# Design review: a minibinder for a Burkholderiales endoribonuclease L-PSP family protein

This target presents a mixed surface. A nonpolar patch of proline, alanine, valine and isoleucine lies close to two basic side chains, with a leucine-lined loop and a few polar groups nearby. A binder must cover the nonpolar part snugly while placing charge where it can be answered.

The structures here are computed models, and each stated effect on binding comes from a computational interface score, not an experiment.

Target sequence: MPAGHYAPAIIHDQLVYMSGTLPLGLSTHAPTPDSSFEAQLRQLLANCDAVLHAAGSATHKVISFTLYLTELGDWDAADQLLADFFGEHRPSRSVICVPRIRKGYAVQATLIAAL

Starting binder sequence, the first template: DPELPLEVREELEELVREAEALGVPISEFPPPPIAAGDIRLSLNFRDGRLVIIIFIDDDDDGDPDFVPLANPSVEELREVREELRRR

The predicted pose of the binder on its target:
């Protein structure tokens, strides 16, 4: 398969379209798929923030945010961590339970943000 | 915005020199696509924040992975350099 079919985000017409983002990290302290849901979601949100800043955007400019998780029992923890992440900002939001996420992670996200 | 600490700047400079010596492409955001089995870096400095994005296409499903690092520490920069050397 050709490499590089995806980018971390695309900028078009003053909008940032972020690709599905996983809780990946290089640090020995980065979570694995066996880590707690909360550890995975914290890393995922940090990754989203980093890509937003690289694109010239910010968390308070997120318009639409979609979270995928593999266990609905994690909903309340997700709700709390998302509230902490966005602070006073309230993007359009969906949380969707799916059977599996790539590499066995518990959580993945996509978003659209303004510049 | 805070200035980058000297030790971070020095490690970043070493990272850049090593990437160039190894033929690892460095780009601004958004980066061009990577080839299968390749590695690429994106270095972005905005409003006093450094963001490095590492692009690796080496897993079983053939899709590229990206690992963003915001305001990386010296230790994180050294981990990026170790990843470059694996290639």
């Amino acid at each position: 398969m050709p490499a590089g079919h995806y980018a971390p985000a695309i900028i078009h017409d003053q909008l940032v379209y972020m690709s599905g983002t996983l809780p990946l990290g290089l640090s020995t302290h980065a979570p694995t798929p066996d880590s707690s849901f909360e550890a995975q979601l914290r890393q995922l949100l940090a990754n989203c923030d980093a890509v937003l800043h690289a694109a010239g955007s910010a968390t308070h400019k997120v318009i639409s945010f979609t979270l995928y998780l593999t266990e609905l029992g994690d909903w309340d923890a997700a709700d709390q961590l998302l509230a902490d992440f966005f602070g006073e900002h309230r993007p359009s939001r969906s949380v969707i339970c799916v059977p599996r996420i790539r590499k066995g992670y518990a959580v993945q996200a996509t978003l659209i943000a303004a510049l | 915005d805070p200035e980058l600490p000297l030790e971070v700047r020095e490690e970043l400079e070493e990272l850049v020199r090593e990437a160039e010596a190894l033929g690892v492409p460095i780009s601004e955001f958004p980066p061009p696509p990577i080839a299968a089995g390749d590695i690429r870096l994106s270095l972005n400095f905005r409003d006093g924040r450094l963001v490095i994005i590492i692009f690796i296409d080496d897993d079983d499903d053939g899709d590229p992975d990206f690992v963003p690092l915001a305001n990386p520490s010296v230790e994180e920069l050294r981990e990026v350099r170790e990843e470059l050397r694996r290639r």

## P33Q/I53Y

In the template, the binder's loop residue Pro33 only grazed target Gly4, and strand residue Ile53 lightly met Pro8 and Ala54. With both substitutions, predicted binding was greatly reduced, and the template stayed. The model gave no dependable placement for this candidate, so its contacts cannot be read and the cause remains open.

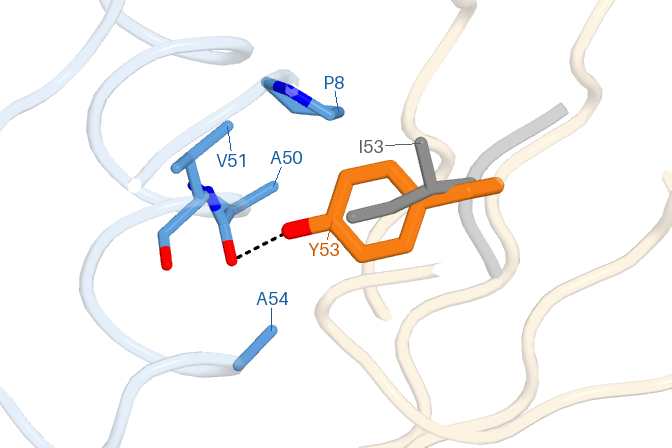
Close-up of I53Y, with the old side chain gray, the new one orange and target residues Pro8, Ala50, Val51 and Ala54 blue. Throughout, dashed lines are the polar contacts of just the one model drawn; only those that persist from model to model count as bonds in the text.

## D65A/F66G

Binder Asp65 touched target Leu24 and formed salt bridges with Arg102 and Lys103. Its neighbor Phe66 covered Pro8, Thr21 and Val51. Predicted binding was reduced by the pair, so the template stayed. Ala65 and Gly66 each made only slight contact with Leu24. The likely reason is the joint loss of negative charge and aromatic surface, though the two effects were not separated.

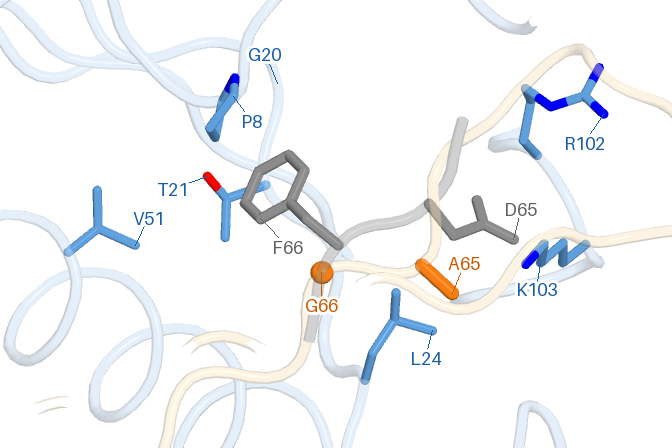
Close-up of D65A and F66G near target residues Pro8, Leu24, Val51, Arg102 and Lys103.

## I34T/F66Y

Binder Ile34 sat at the edge, brushing target Ala3 and Gly4, while Phe66 covered Pro8, Thr21 and Val51. Predicted binding was essentially unchanged, and the template was kept. Tyr66 touched Tyr6 and Pro8 and hydrogen-bonded to Thr21, but no longer packed against Val51. The polar gain may have offset the lost nonpolar contact.

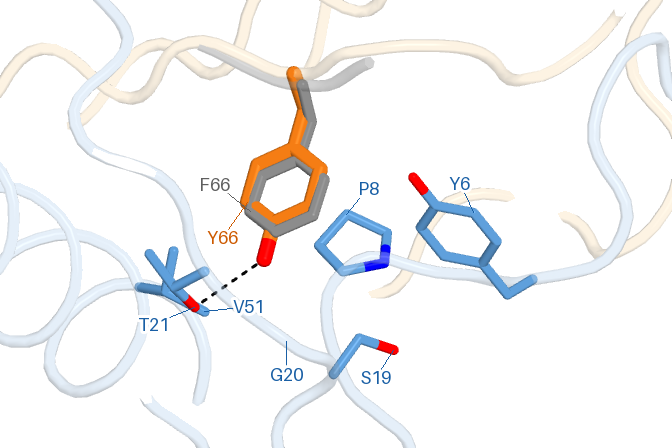
Close-up of F66Y near target residues Tyr6, Pro8, Thr21 and Val51.

## F55M/D58L

Binder Phe55 packed against target Pro8; Asp58, in a loop, had no steady partner. Predicted binding was improved, and both substitutions entered the template. Met55 kept the Pro8 contact, and Leu58 lightly touched Leu24. Elsewhere, binder Asp61 gained a salt bridge with Lys103, while Phe29 lost Pro8 and Ile54 lost Leu26. A nonpolar side chain may suit the area near Leu24 better than an acid, but the pair shares the credit.

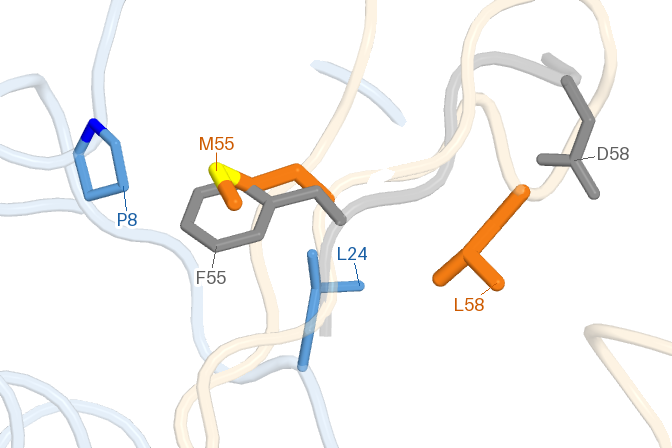
Close-up of F55M and D58L near target residues Pro8 and Leu24.

## D63E/E79A

In the updated template, the backbone of binder Asp63 hydrogen-bonded to target Arg102, and helix residue Glu79 just reached Leu26. Predicted binding was improved again, and both substitutions were carried forward. Glu63 kept its backbone hydrogen bond, while Ala79 packed against Leu26. A small nonpolar side chain plausibly suits leucine better than a charged one, although the effect of D63E was not isolated.

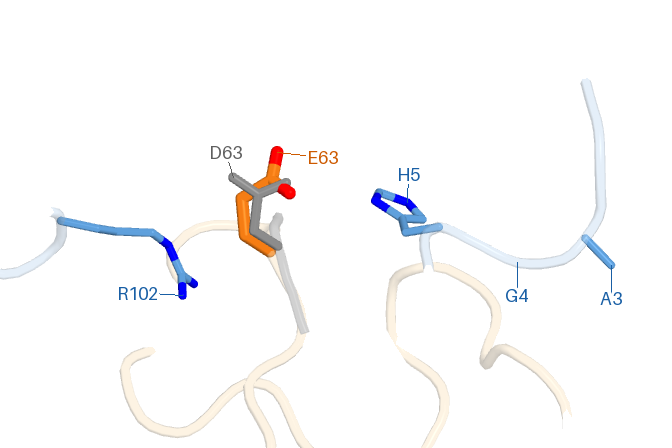
Close-up of D63E near target residues Ala3, Gly4, His5 and Arg102.

## R40E/S42W

Neither binder Arg40 nor Ser42, both on the first strand, had a steady target contact. Predicted binding was reduced, leaving the template as it was. Trp42 reached target Pro8, but Pro31 lost that same residue, Pro33 lost Tyr6 and Phe29 lost Ile11. The large tryptophan may have disturbed its neighbors' contacts; Glu40 still touched nothing.

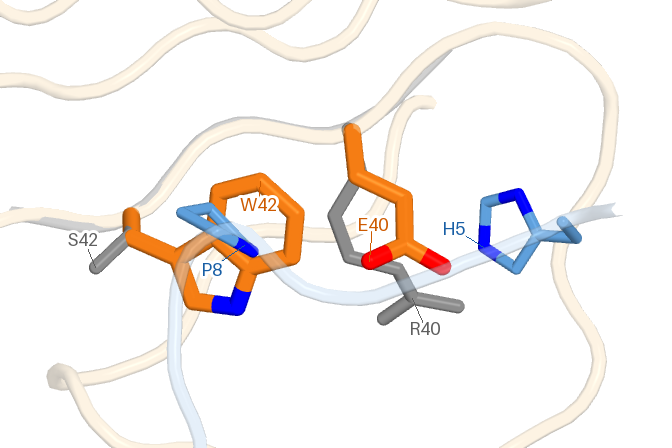
Close-up of R40E and S42W near target residues His5 and Pro8.

## P33I/D65E

Binder Pro33 now packed against target Tyr6, and Asp65 held Leu24, Arg102 and Lys103. Predicted binding was reduced, and the template stood. Ile33 moved to His5. Glu65 kept Leu24 and the Arg102 salt bridge, but met Lys103 without one. The longer acid may fit this basic pair less well, though P33I could also have contributed.

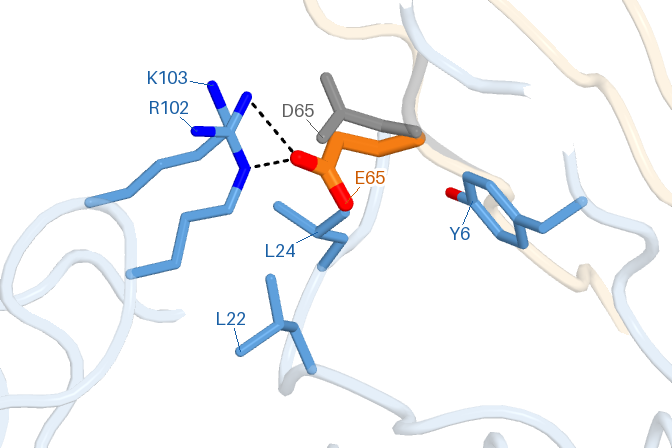
Close-up of D65E near target residues Tyr6, Leu22, Leu24, Arg102 and Lys103.

## L69W/E75L

Binder Leu69 packed against target Leu26. On the helix, Glu75 touched Ser27 and hydrogen-bonded to both the side chain and backbone of Thr28. Predicted binding was greatly reduced, so the template was retained. Trp69 still met Leu26, but Leu75 had no steady contact, and Glu76 lost Ser27. Leucine's side chain cannot replace glutamate's hydrogen bonds, a likely part of the loss.

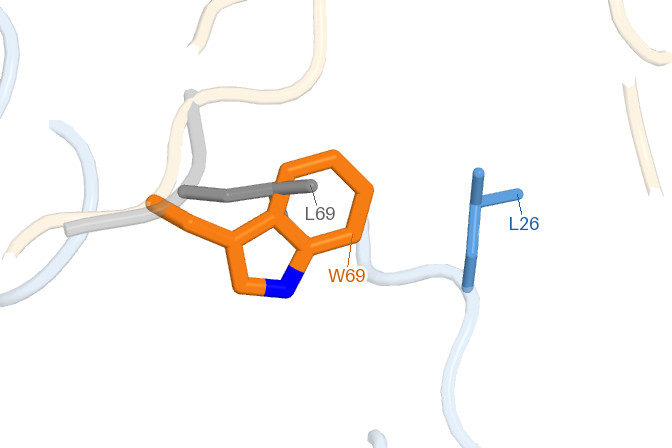
Close-up of L69W near target residue Leu26.

## F29Y/M55R

Binder Phe29 filled the nonpolar patch formed by target Ala9, Ile11, Val51, Ala54 and Ala55, and Met55 covered Pro8. Predicted binding was reduced; the template did not change. Tyr29 hydrogen-bonded to the backbone of Ala9 but lost Ile11 and Val51. Arg55 gave up Pro8 for a hydrogen bond to the backbone of Ala3. Adding polarity to nonpolar contacts probably cost more than the new bonds returned.

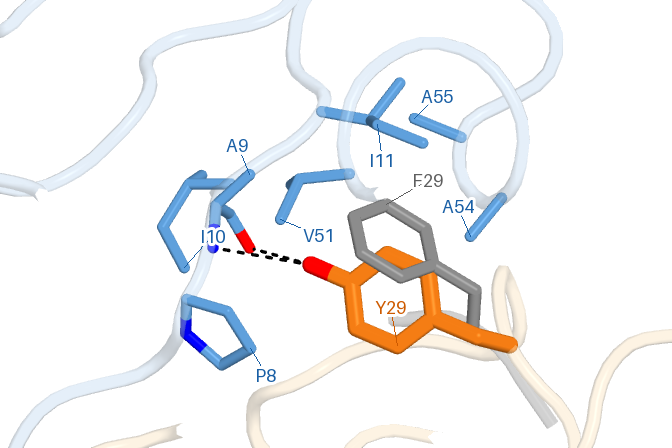
Close-up of F29Y near target residues Pro8, Ala9, Ile11, Val51, Ala54 and Ala55.

## P64L/E76L

Binder Pro64 packed against target Tyr6 and hydrogen-bonded to it through its backbone, while Glu76 touched Ser27. Predicted binding was reduced, and the template remained. Leu64 kept the backbone bond, added another with the backbone of Ala3, and touched Pro2 and Gly4, but lost its packing on Tyr6. Leu76 reached both Leu26 and Ser27. These added contacts do not explain the decline.

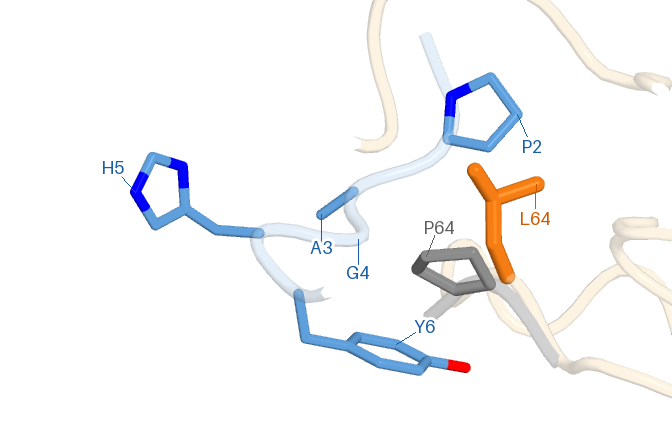
Close-up of P64L near target residues Pro2, Ala3, Gly4, His5 and Tyr6.

## P33I/I34D

Binder Pro33 packed against target Tyr6, and Ile34 skimmed Gly4, His5 and Tyr6. Predicted binding was essentially unchanged, and the template was kept. Ile33 met His12 and formed a backbone-to-backbone hydrogen bond with Ile11; Asp34 had no steady contact. Pro64 lost Tyr6 and Phe29 lost Ile11, so gains and losses may have balanced.

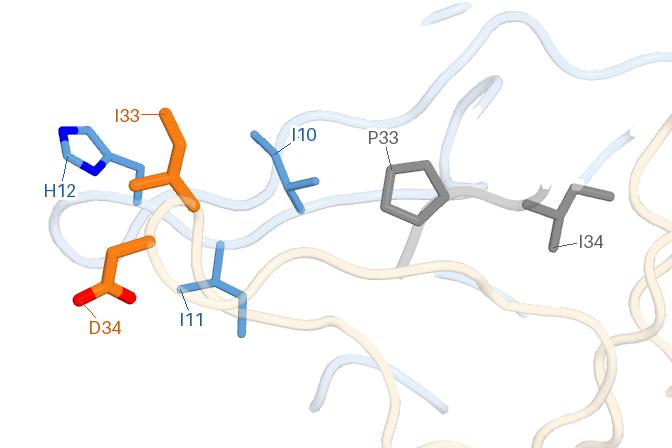
Close-up of P33I and I34D near target residues Ile10, Ile11 and His12, with the old binder laid onto the new pose.

## F29H/I54R

Binder Phe29 again occupied the nonpolar patch, while Ile54 grazed target Leu26. Predicted binding was greatly reduced, and the template held. His29 kept Ile11 and Ala55 and hydrogen-bonded to the backbone of Ala55, but lost Ala9, Val51 and Ala54. Arg54 packed against Leu26. Histidine's smaller, more polar ring likely suits this patch poorly, though I54R may have added to the loss.

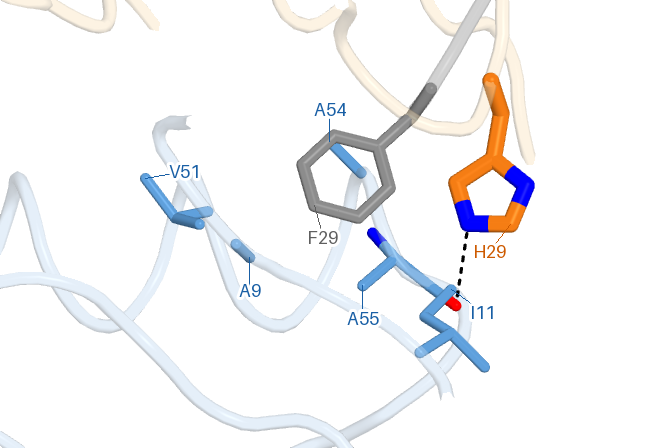
Close-up of F29H near target residues Ala9, Ile11, Val51, Ala54 and Ala55.

## N44S/I53L

Binder Asn44 packed against target Ala54, and Ile53 lightly met Pro8 and Val51. Predicted binding was essentially unchanged, so the template stayed. Ser44 kept Ala54 and Leu53 packed against Pro8, while Phe66 lost Ser19 and Gly20. Both replacements are modest in size and chemistry, which probably explains the tolerance.

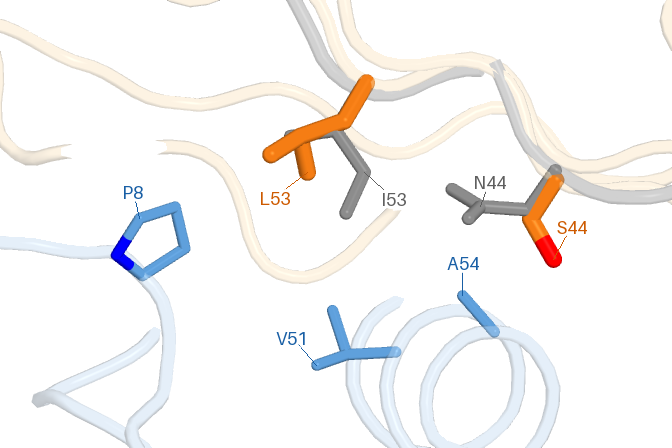
Close-up of N44S and I53L near target residues Pro8, Val51 and Ala54.

## A36H/P68L

Binder Ala36 barely reached target Ala3; Pro68 packed against Asn47, Ala50 and Val51. Predicted binding was reduced, and the template was unaltered. Leu68 kept all three partners, and His36 only brushed His5. Phe29 lost Val51 and Leu58 lost Leu24, but the direct contacts at the substituted positions do not explain the result.

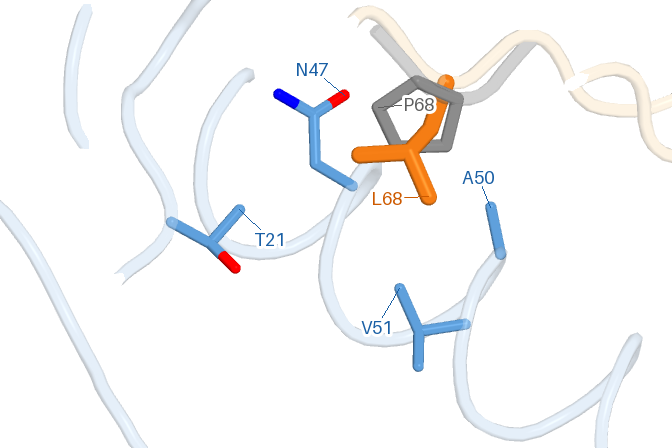
Close-up of P68L near target residues Thr21, Asn47, Ala50 and Val51.

## E63W/A79Y

The backbone of binder Glu63 hydrogen-bonded to target Arg102, and Ala79 packed against Leu26. Predicted binding was reduced, leaving the template in place. Trp63 packed against His5 and Arg102 but lost the backbone bond; Tyr79 met Leu26 and Ser27. Binder Arg46 also lost its bond to the backbone of Ala54. The extra aromatic bulk apparently did not repay these losses.

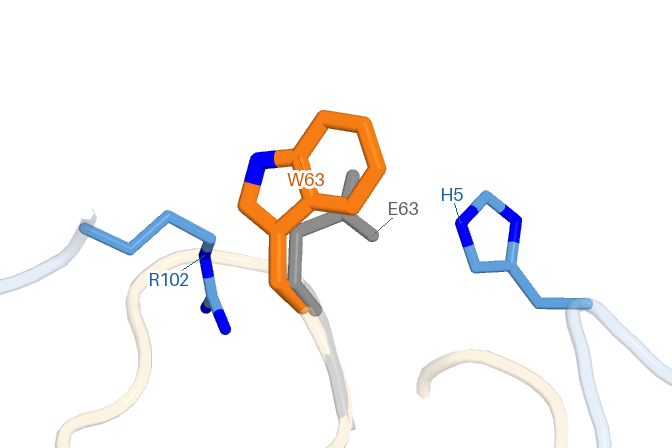
Close-up of E63W near target residues His5 and Arg102.

## P33I/G62Q

Binder Pro33 packed against target Tyr6, while Gly62 had no steady partner. Predicted binding was essentially unchanged, and the template was kept. Ile33 touched His5 and Tyr6, and Gln62 only skimmed Ala3 and Gly4. Retaining a nonpolar contact with Tyr6 may explain why the change was tolerated.

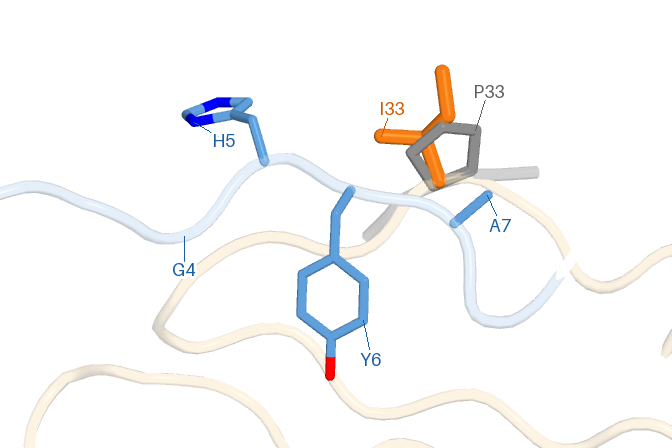
Close-up of P33I near target residues Gly4, His5, Tyr6 and Ala7.

## D59E/D65N

Binder Asp59 formed a salt bridge with target Lys103, and Asp65 paired with both Arg102 and Lys103. Predicted binding was reduced, so the template stayed. Glu59 kept its salt bridge. Asn65 retained Leu24 and a hydrogen bond to Lys103, but lost Arg102. Neutral asparagine cannot form a salt bridge, a likely contributor to the decline.

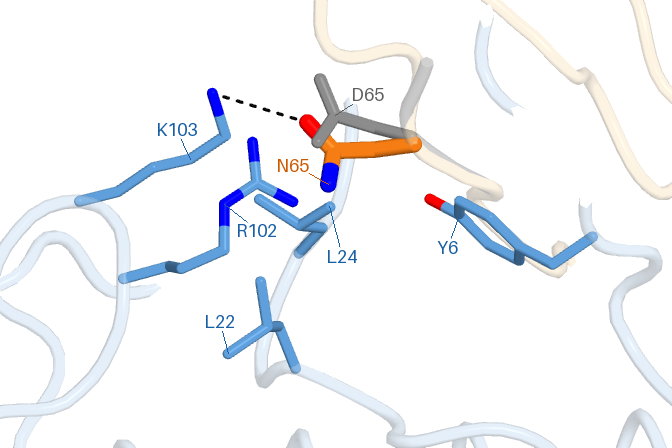
Close-up of D65N near target residues Tyr6, Leu22, Leu24, Arg102 and Lys103.

## N44W/P64I

Binder Asn44 packed against target Ala54, and Pro64 held Tyr6 through packing and a backbone hydrogen bond. Predicted binding was greatly reduced, and the template was not replaced. Trp44 kept Ala54, and Ile64 kept only the backbone bond. Nearby, Arg46 lost its hydrogen bonds to the backbones of His53 and Ala54. Tryptophan's bulk may have disturbed that arginine.

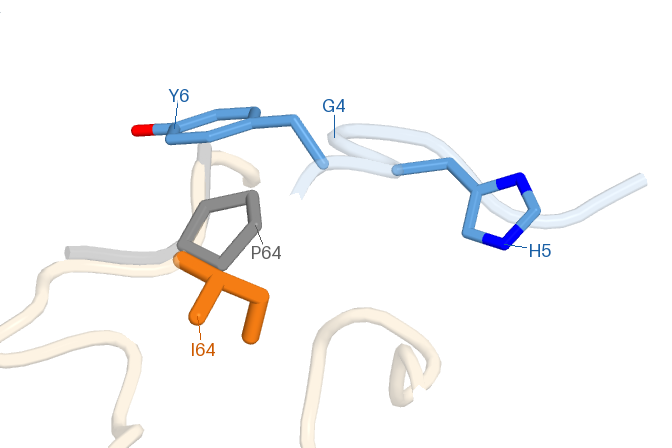
Close-up of P64I near target residues Gly4, His5 and Tyr6.

## The overall best design

The best candidate was the template carrying F55M/D58L/D63E/E79A. Its predicted binding was greatly improved over the starting design, with a confidently modelled interface.

Final binder sequence: DPELPLEVREELEELVREAEALGVPISEFPPPPIAAGDIRLSLNFRDGRLVIIIMIDLDDDGEPDFVPLANPSVEELRAVREELRRR

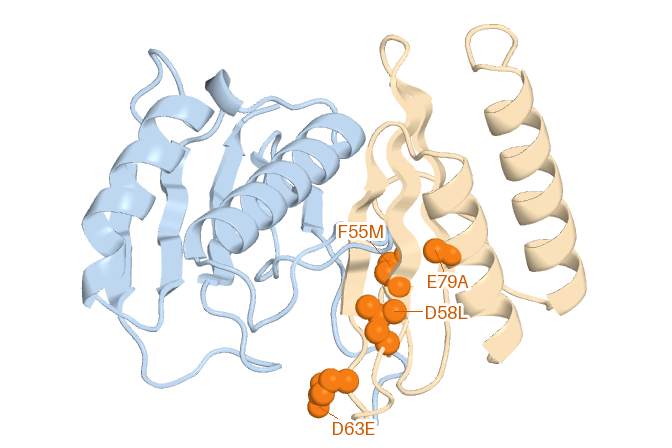
The whole final complex, with the target pale blue, the binder pale orange and the side chains that differ from the start shown as orange spheres.

## What this target wants from a binder

The predictions favor phenylalanine at binder position 29, against target Ala9, Ile11, Val51, Ala54 and Ala55. Tyrosine and histidine both accompanied losses there, although each came with another substitution. At position 66, an aromatic side chain looks useful: tyrosine was tolerated, while glycine was part of a weaker pair.

Aspartate is favored at position 65, facing Arg102 and Lys103. Alanine, glutamate and asparagine all appeared in weaker candidates, always with a partner change. Asp59 and Asp61 add negative charge toward the same basic pair. Keeping Glu75 near Ser27 and Thr28 also seems prudent.

Near Leu24 and Leu26, the improved designs carried Leu58 and Ala79. Met55 suits Pro8, whereas arginine there was part of a weaker pair. Proline is the safer choice at 64, beside Tyr6, and at 68, beside Asn47, Ala50 and Val51. Position 33 is more forgiving: isoleucine was neutral in two of its three pairings.

The predictions advise against polar replacements in the nonpolar patch, loss of the acid facing the basic pair, and tryptophan on the strands, where every trial of it coincided with weaker predicted binding. Because substitutions came in pairs, single changes would be needed to settle their separate effects.